Student: Which surface of the target, a tapeworm acyl carrier protein, does this antibody Fv cover?

Target: IIQSFVRSDAFDSQKCSHFFVPSVQKRDFSHGPPLNKPMIEDRVMLVLQLYDKLNPNKLTLHTDIVNEFGLDSLDMVEVNVAMEEEFAFDIPSADALRLRTPFDIVQYVCDKHDIYD

Starting Fv: VH: DVQLQESGPSLVKPSQTLSLTCSVTGDSSRIRAWSWIRKFPGNRLEYMGFVKKLGSTYYNPSLKSRISITRDTSKNQYYLDLNSVTTEDTATYYCANSMLDYWGQGTLVTVSA VL: DIVLTQSPATLSVTPGNSVSLSCRASQSVSTSLHWYQQKSHESPRLLIKYISILESGIPSRFSGSGSGTDFTLSINSVETEDFGMYFCQQSKQLPFTFGGGTKLEIK

Predicted starting complex, target first:
Amino acid sequence: IIQSFVRSDAFDSQKCSHFFVPSVQKRDFSHGPPLNKPMIEDRVMLVLQLYDKLNPNKLTLHTDIVNEFGLDSLDMVEVNVAMEEEFAFDIPSADALRLRTPFDIVQYVCDKHDIYD
Amino acid sequence: DVQLQESGPSLVKPSQTLSLTCSVTGDSSRIRAWSWIRKFPGNRLEYMGFVKKLGSTYYNPSLKSRISITRDTSKNQYYLDLNSVTTEDTATYYCANSMLDYWGQGTLVTVSA
Amino acid sequence: DIVLTQSPATLSVTPGNSVSLSCRASQSVSTSLHWYQQKSHESPRLLIKYISILESGIPSRFSGSGSGTDFTLSINSVETEDFGMYFCQQSKQLPFTFGGGTKLEIK
Repeated sequence: IIQSFVRSDAFDSQKCSHFFVPSVQKRDFSHGPPLNKPMIEDRVMLVLQLYDKLNPNKLTLHTDIVNEFGLDSLDMVEVNVAMEEEFAFDIPSADALRLRTPFDIVQYVCDKHDIYD
Repeated sequence: DVQLQESGPSLVKPSQTLSLTCSVTGDSSRIRAWSWIRKFPGNRLEYMGFVKKLGSTYYNPSLKSRISITRDTSKNQYYLDLNSVTTEDTATYYCANSMLDYWGQGTLVTVSA
Repeated sequence: DIVLTQSPATLSVTPGNSVSLSCRASQSVSTSLHWYQQKSHESPRLLIKYISILESGIPSRFSGSGSGTDFTLSINSVETEDFGMYFCQQSKQLPFTFGGGTKLEIK
């Protein structure tokens, strides 16, 4: 319970795709949408698929990577270091141990960077 | 930062095995998998496959059972073996990390009698 | 395999003018579309990852846009060091695949 949603905190930022006002982002040059949940998902999934102990064929957004692939706490730290490197931010170790699915990681990244669809 | 350098023969005869080495120097602590890519005459790029840090691999089905990618982590070296080559395997071969943001300089391998 | 089709094959431009290069995917690659530059006798250099994220050290005159299957690399006010080959690449599905390239020639 507390592990899976407390810190990344679910409160007002539990969904990266939660759009408070669709047009907040300026549409200057880049006609693509702002950086958003699909991009974060794509990046998270690729990083995970390249981690040795993870089998891409069994990996979905909601796969509990600890249980499905037998990751120990050192593995979880290494996975989250890879995420810190990918997204250029820090994940305190207490938070890292609670991020058990790709969805949890995606939500954490969205919340940390205030990224909304 | 990190440097990758391909080495091996520049000329290989048909039906032989093409064997290349990727030597990695500098800080490679963030690289988790290593890829081989080749560029044919005419600028077509083909992703060949990768090897992960603990040894698991992926190979492009287009190369089927002809390809083997291995590693020696104690030497920080990564190897490509491509069996039964033909002139159609003439290409510039690159090693790279699997995110494809660090590339070696490339080595041209010509397959001809 | 996901096929990436780049157009035009060759683009001639006078320095100072702006250009756009097209990459179309045979099926959606979501945001997993990246752009590389390759100059003569060099290895490919990552310019843009995930449609629009500029790689560190790449000039701001480069930008990317698009979604799903249709993507564009734009170079605002082309400089002489920009000519060379440009490739798109997808990482949505293994094997990763590359487009056939666009050659940017300086006039």

Tutor: A mostly helical patch, where the target's Met39, Leu46 and Leu50 lie among charged residues such as Asp42, Arg43, Asp52 and Glu85. Every structure and outcome here is computed, not measured. Numbering is sequential along each chain. Binder residues are marked heavy or light, and the rest are the target's. Each step is compared with the parent, the best design so far.

Student: Does binding survive light Y50D intact?

Tutor: No, it is predicted to weaken sharply. Light Tyr50 rests against Met39, Asp42 and Arg43. Aspartate forms a salt bridge with Arg43, but the pose shifts and light Ile53 leaves Met39. The charge pair apparently cannot replace the ring's packing.

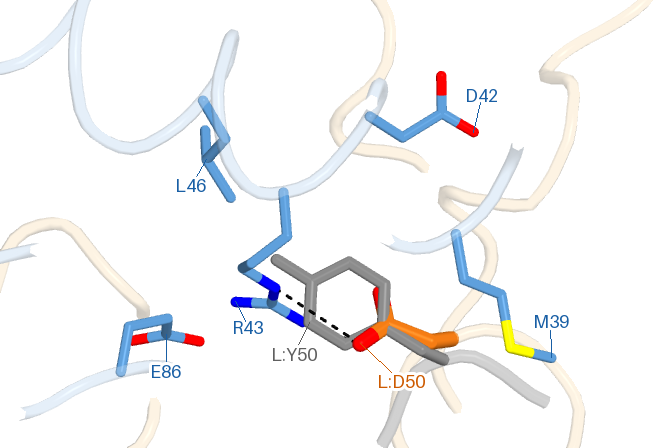
Light Y50D near Met39, Asp42 and Arg43, with the old side chain gray, the new one orange and target residues blue. Only one of the repeated predictions is pictured each time, with dashes for its possible hydrogen bonds; the discussion ignores those that don't recur across predictions.

Student: If heavy K52A were the only difference from the parent, would binding stay the same?

Tutor: No, predicted binding increases, and this becomes the parent. The lysine hydrogen-bonds to Gln49's backbone and lies against Leu50 and Asp52; alanine touches only Asp52. The pose shifts, and the backbones of heavy Gly55 and Ser56 gain hydrogen bonds to Asp52. A shorter side chain probably lets the loop settle there.

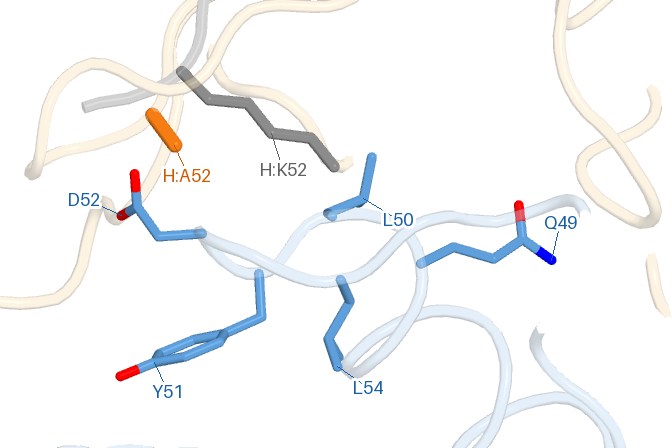
Heavy K52A beside Gln49, Leu50 and Asp52.

Student: Is heavy F50Y + heavy A52G + light Y50K an improvement or a regression?

Tutor: A large predicted regression, with no reliable pose. In the parent, these positions touch Leu50, Asp52 and the Met39 patch, respectively. Replacing the light ring with a positive charge near Arg43 could hurt, but any of the three may be responsible.

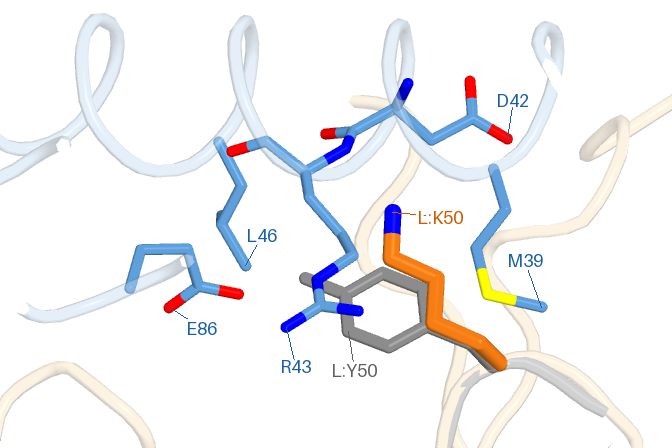
Light Y50K laid onto the parent's pose, near Met39, Asp42 and Arg43.

Student: Does heavy Y58W weaken binding?

Tutor: No, modelled binding looks unaffected. Neither ring makes lasting contact with the target, though heavy Met99 loses touch with Val47. The parent stays.

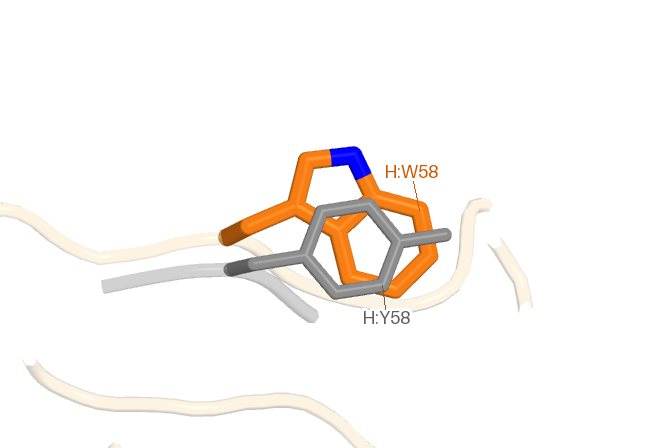
Heavy Y58W, with no target residue close enough to draw.

Student: Is light T31W + light I53L + light L54W favourable?

Tutor: It is predicted to be neutral, so it is not kept. Light Trp31 retains the threonine's packing on Pro38 and Met39 and its backbone bond to Asp42, trading the side-chain bond to Asp42 for one to Asn36. Light Leu53 covers Pro33 and Met39 as isoleucine does, while light Trp54 reaches the target's Ser30 and His31. Added contact need not bring a gain.

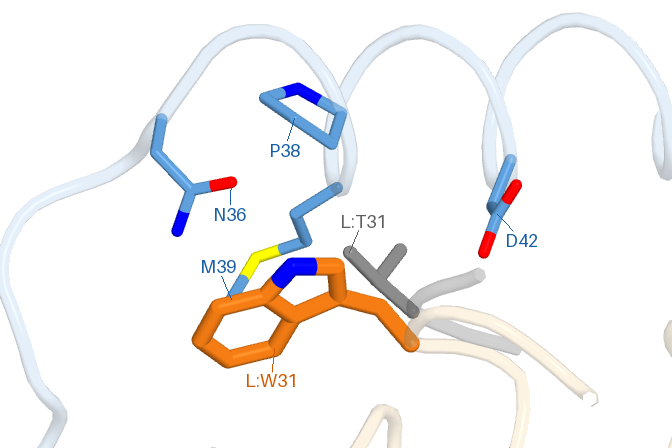
Light T31W beside Asn36, Pro38, Met39 and Asp42.

Student: Does binding come through light L54S intact?

Tutor: Yes, the prediction is level, and the parent stays. Leucine only grazes His31 and serine has no steady partner, so this position seems to matter little.

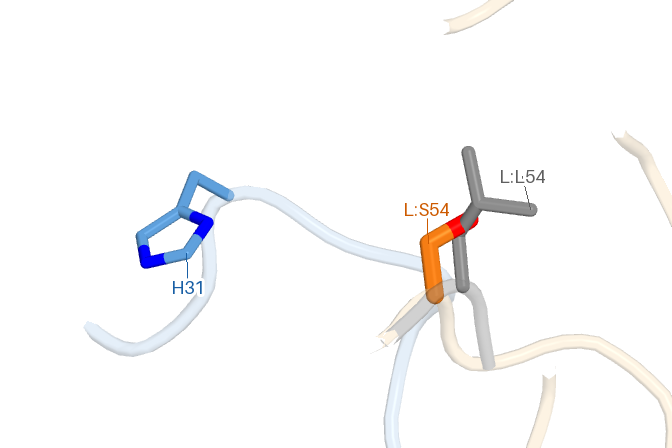
Light L54S near His31.

Student: With heavy S56H as the only difference, would binding remain the same?

Tutor: No, it is predicted to fall steeply. Serine hydrogen-bonds to Asp52 through both backbone and side chain, and also to the backbone of the target's Lys53. Histidine keeps only the backbone bond and packing on Asp52, while heavy Lys53 and Gly55 lose their backbone bonds to it. The ring probably crowds the loop.

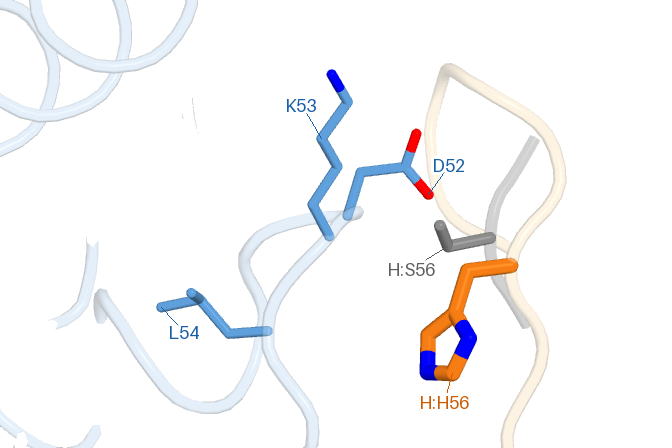
Heavy S56H beside the target's Asp52 and Lys53.

Student: Does heavy L54F + light S30R + light T31S improve on the parent or regress?

Tutor: It regresses badly in the predictions. Heavy Phe54 keeps leucine's contacts with Asp52. Light Arg30 replaces a hydrogen bond to Asp42 with salt bridges to Glu41 and Asp42, but light Lys92 loses its own bridge to Asp42. Light Ser31 gives up Pro38, and light Ile53 leaves Met39. Those losses may outweigh the gains, though no substitution can be singled out.

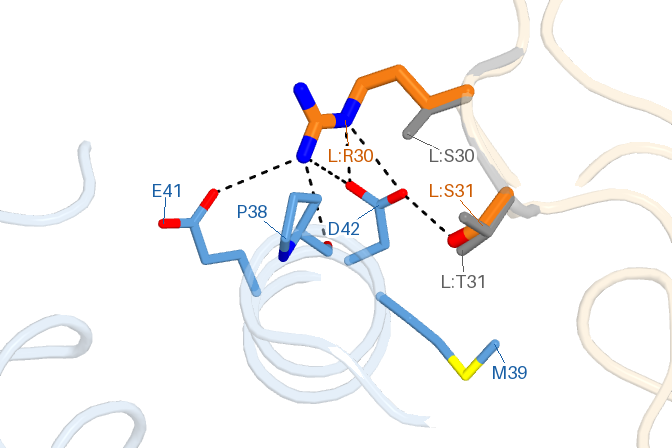
Light S30R + light T31S near Pro38, Met39, Glu41 and Asp42, with the parent laid onto the new pose.

Student: Does light Y50F + light L94I + light F96H weaken binding?

Tutor: No, computed binding is about equal, and the parent stands. Light Phe50 keeps the tyrosine's contacts, suggesting that the ring matters more than the hydroxyl. Light Ile94 touches Pro56 as leucine does. Light His96 exchanges packing on Leu46 and Leu50 for a hydrogen bond to Gln49.

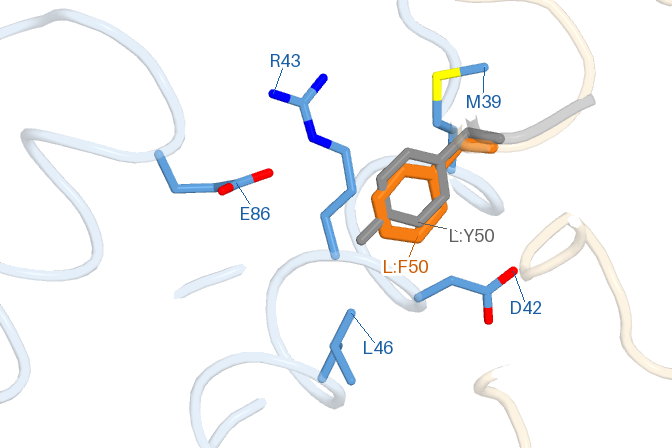
Light Y50F against Met39, Asp42 and Arg43.

Student: Is light S32Y a favourable substitution?

Tutor: No, it is predicted to be strongly unfavourable, and no dependable pose emerges. The serine only brushes Asp42, but there may be no room for a ring so near the helix.

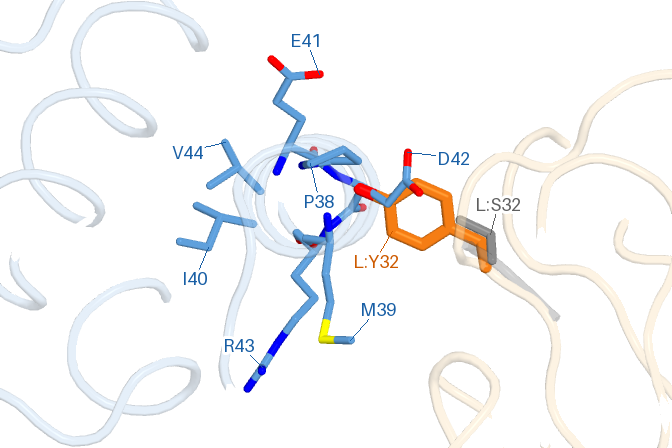
Light S32Y laid onto the parent's pose, near Met39, Asp42 and Arg43.

Student: Does binding survive heavy R32N?

Tutor: No, the model has it weakening greatly. Arginine forms salt bridges with Glu78 and Glu85 and lies against Ala82. Asparagine, short and neutral, just skims Ala82, so the lost bridges are the likely cause.

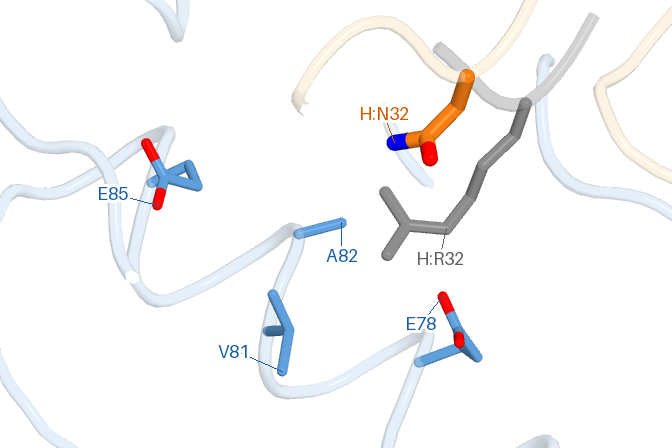
Heavy R32N near Glu78, Ala82 and Glu85.

Student: Would binding stay the same with heavy R32L + light S56Y + light Q93L?

Tutor: No, a large decrease is predicted. Heavy Leu32 touches Val47 but forfeits both salt bridges. Light Tyr56 reaches Phe29 where serine has no partner, and light Leu93 loses a faint contact with Gln49. Given the previous step, removing the arginine is the main suspect.

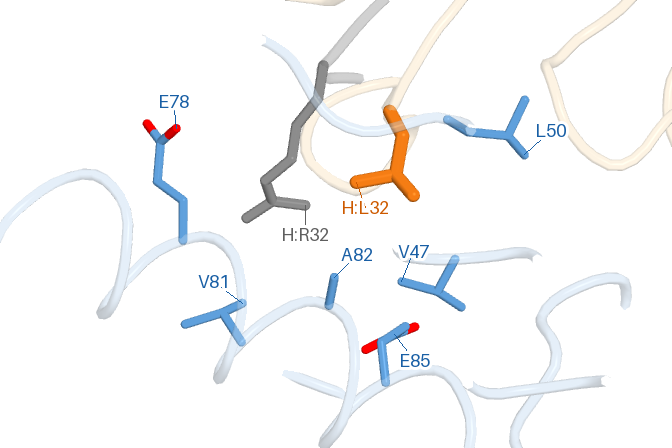
Heavy R32L near Val47, Glu78 and Glu85.

Student: Is heavy A33Y + heavy G55N + light T31L an improvement or a regression?

Tutor: A severe predicted regression, without a trustworthy pose. In the parent, heavy Ala33 grazes Leu50, heavy Gly55 bonds to Asp52 and light Thr31 bonds to Asp42. An earlier variant accommodates tryptophan at light 31, so crowding by the heavy substitutions seems likelier, though neither is tested alone.

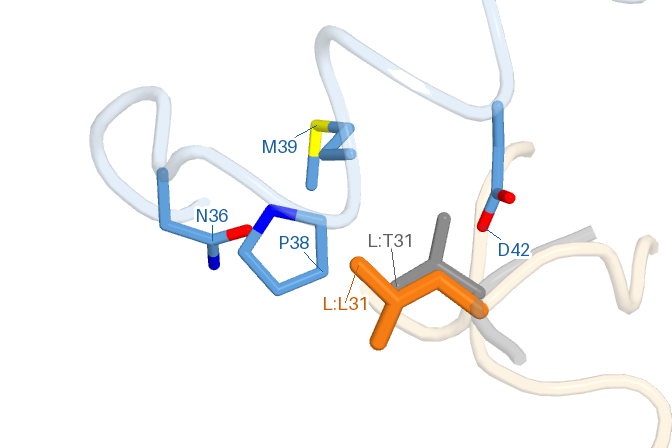
Light T31L laid onto the parent's pose, near Pro38, Met39 and Asp42.

Student: Does heavy L54K + heavy S56G + heavy S98G weaken binding?

Tutor: No, it strengthens predicted binding and becomes the parent. Heavy Lys54 keeps leucine's contacts with Asp52 and adds salt bridges to Asp75 and Glu78. Heavy Gly56 retains just the backbone bond to Asp52, so serine's hydroxyl appears dispensable, and heavy Gly98 eases off Leu50. The new bridges are a plausible cause, but the three share the credit.

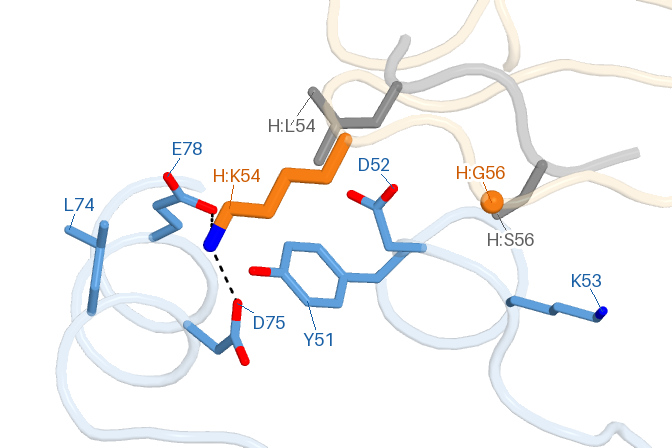
Heavy L54K + heavy S56G near Asp52, Asp75 and Glu78.

Student: Is heavy K54R favourable?

Tutor: It is neutral in the predictions, so lysine stays. Arginine still holds Asp52 and bridges to Asp75, swaps Glu78 for Asp72 and touches Leu74, but also approaches the target's positive Lys53. Either long, basic side chain seems to suit this acidic patch.

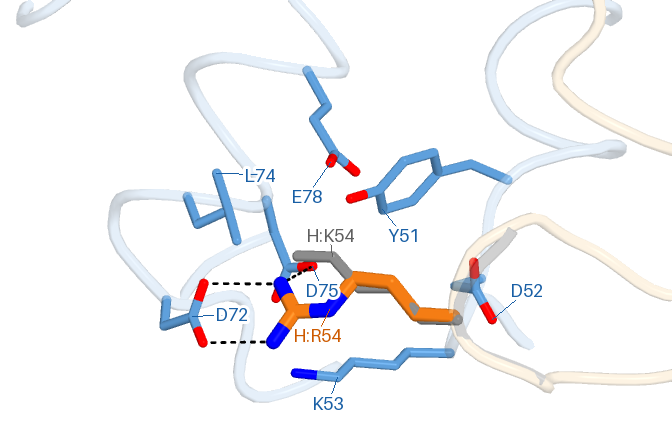
Heavy K54R near the target's Asp52, Lys53, Asp72, Asp75 and Glu78.

Student: Does binding survive heavy K53E + light V29P + light S32D intact?

Tutor: No, it is predicted to weaken drastically, leaving no credible pose. In the parent, heavy Lys53 is marginally in contact with Asp52, as light Val29 and Ser32 are with Asp42. The new acids may repel those aspartates, or proline may distort its loop; the effects cannot be separated.

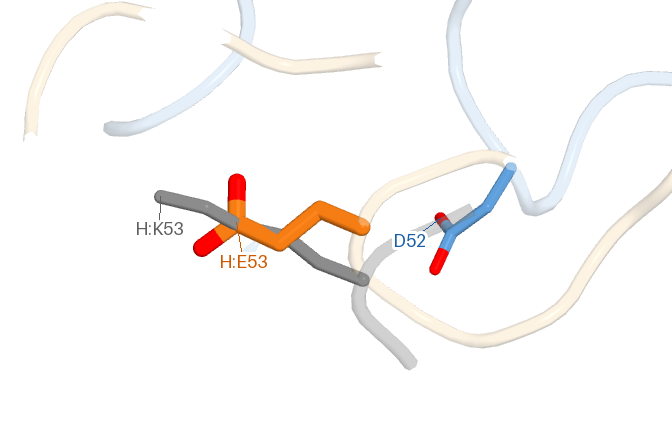
Heavy K53E near Asp52.

Student: Which design is best overall?

Tutor: The one carrying heavy K52A + L54K + S56G + S98G, with its light chain unchanged. It is predicted to bind far better than the start, with a confidently modelled interface.

Final Fv: VH: DVQLQESGPSLVKPSQTLSLTCSVTGDSSRIRAWSWIRKFPGNRLEYMGFVAKKGGTYYNPSLKSRISITRDTSKNQYYLDLNSVTTEDTATYYCANGMLDYWGQGTLVTVSA VL: DIVLTQSPATLSVTPGNSVSLSCRASQSVSTSLHWYQQKSHESPRLLIKYISILESGIPSRFSGSGSGTDFTLSINSVETEDFGMYFCQQSKQLPFTFGGGTKLEIK

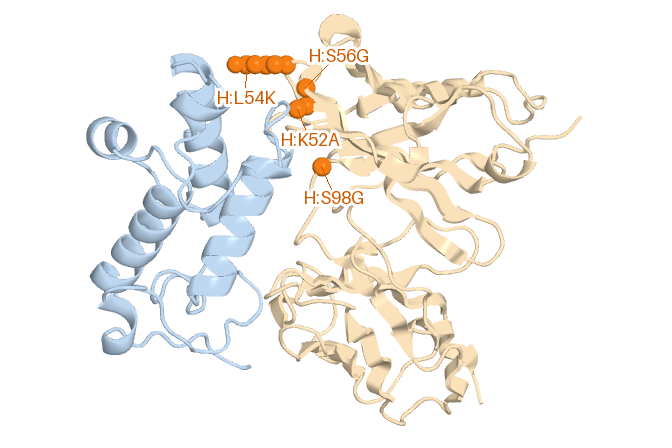
The final complex, with the target pale blue, the binder pale orange and side chains that differ from the start as orange spheres.

Student: So what does this target want from a binder?

Tutor: The predictions favour arginine at heavy 32, facing Glu85, and lysine or arginine at heavy 54, facing Asp75. They favour small residues at heavy 52 and 56, with the loop's backbone wrapped around Asp52. Light 50 suits an aromatic ring over Met39 and Arg43. The best design also covers Leu46 and Leu50 with hydrophobic heavy Phe50, heavy Met99 and light Phe96, and holds Asp42 with light Ser30, Thr31 and Lys92.

They disfavour charge at light 50, neutral replacements at heavy 32, and rings at heavy 56 or light 32. Acids placed beside the target's aspartates look risky, and enlarging peripheral side chains brings no predicted gain.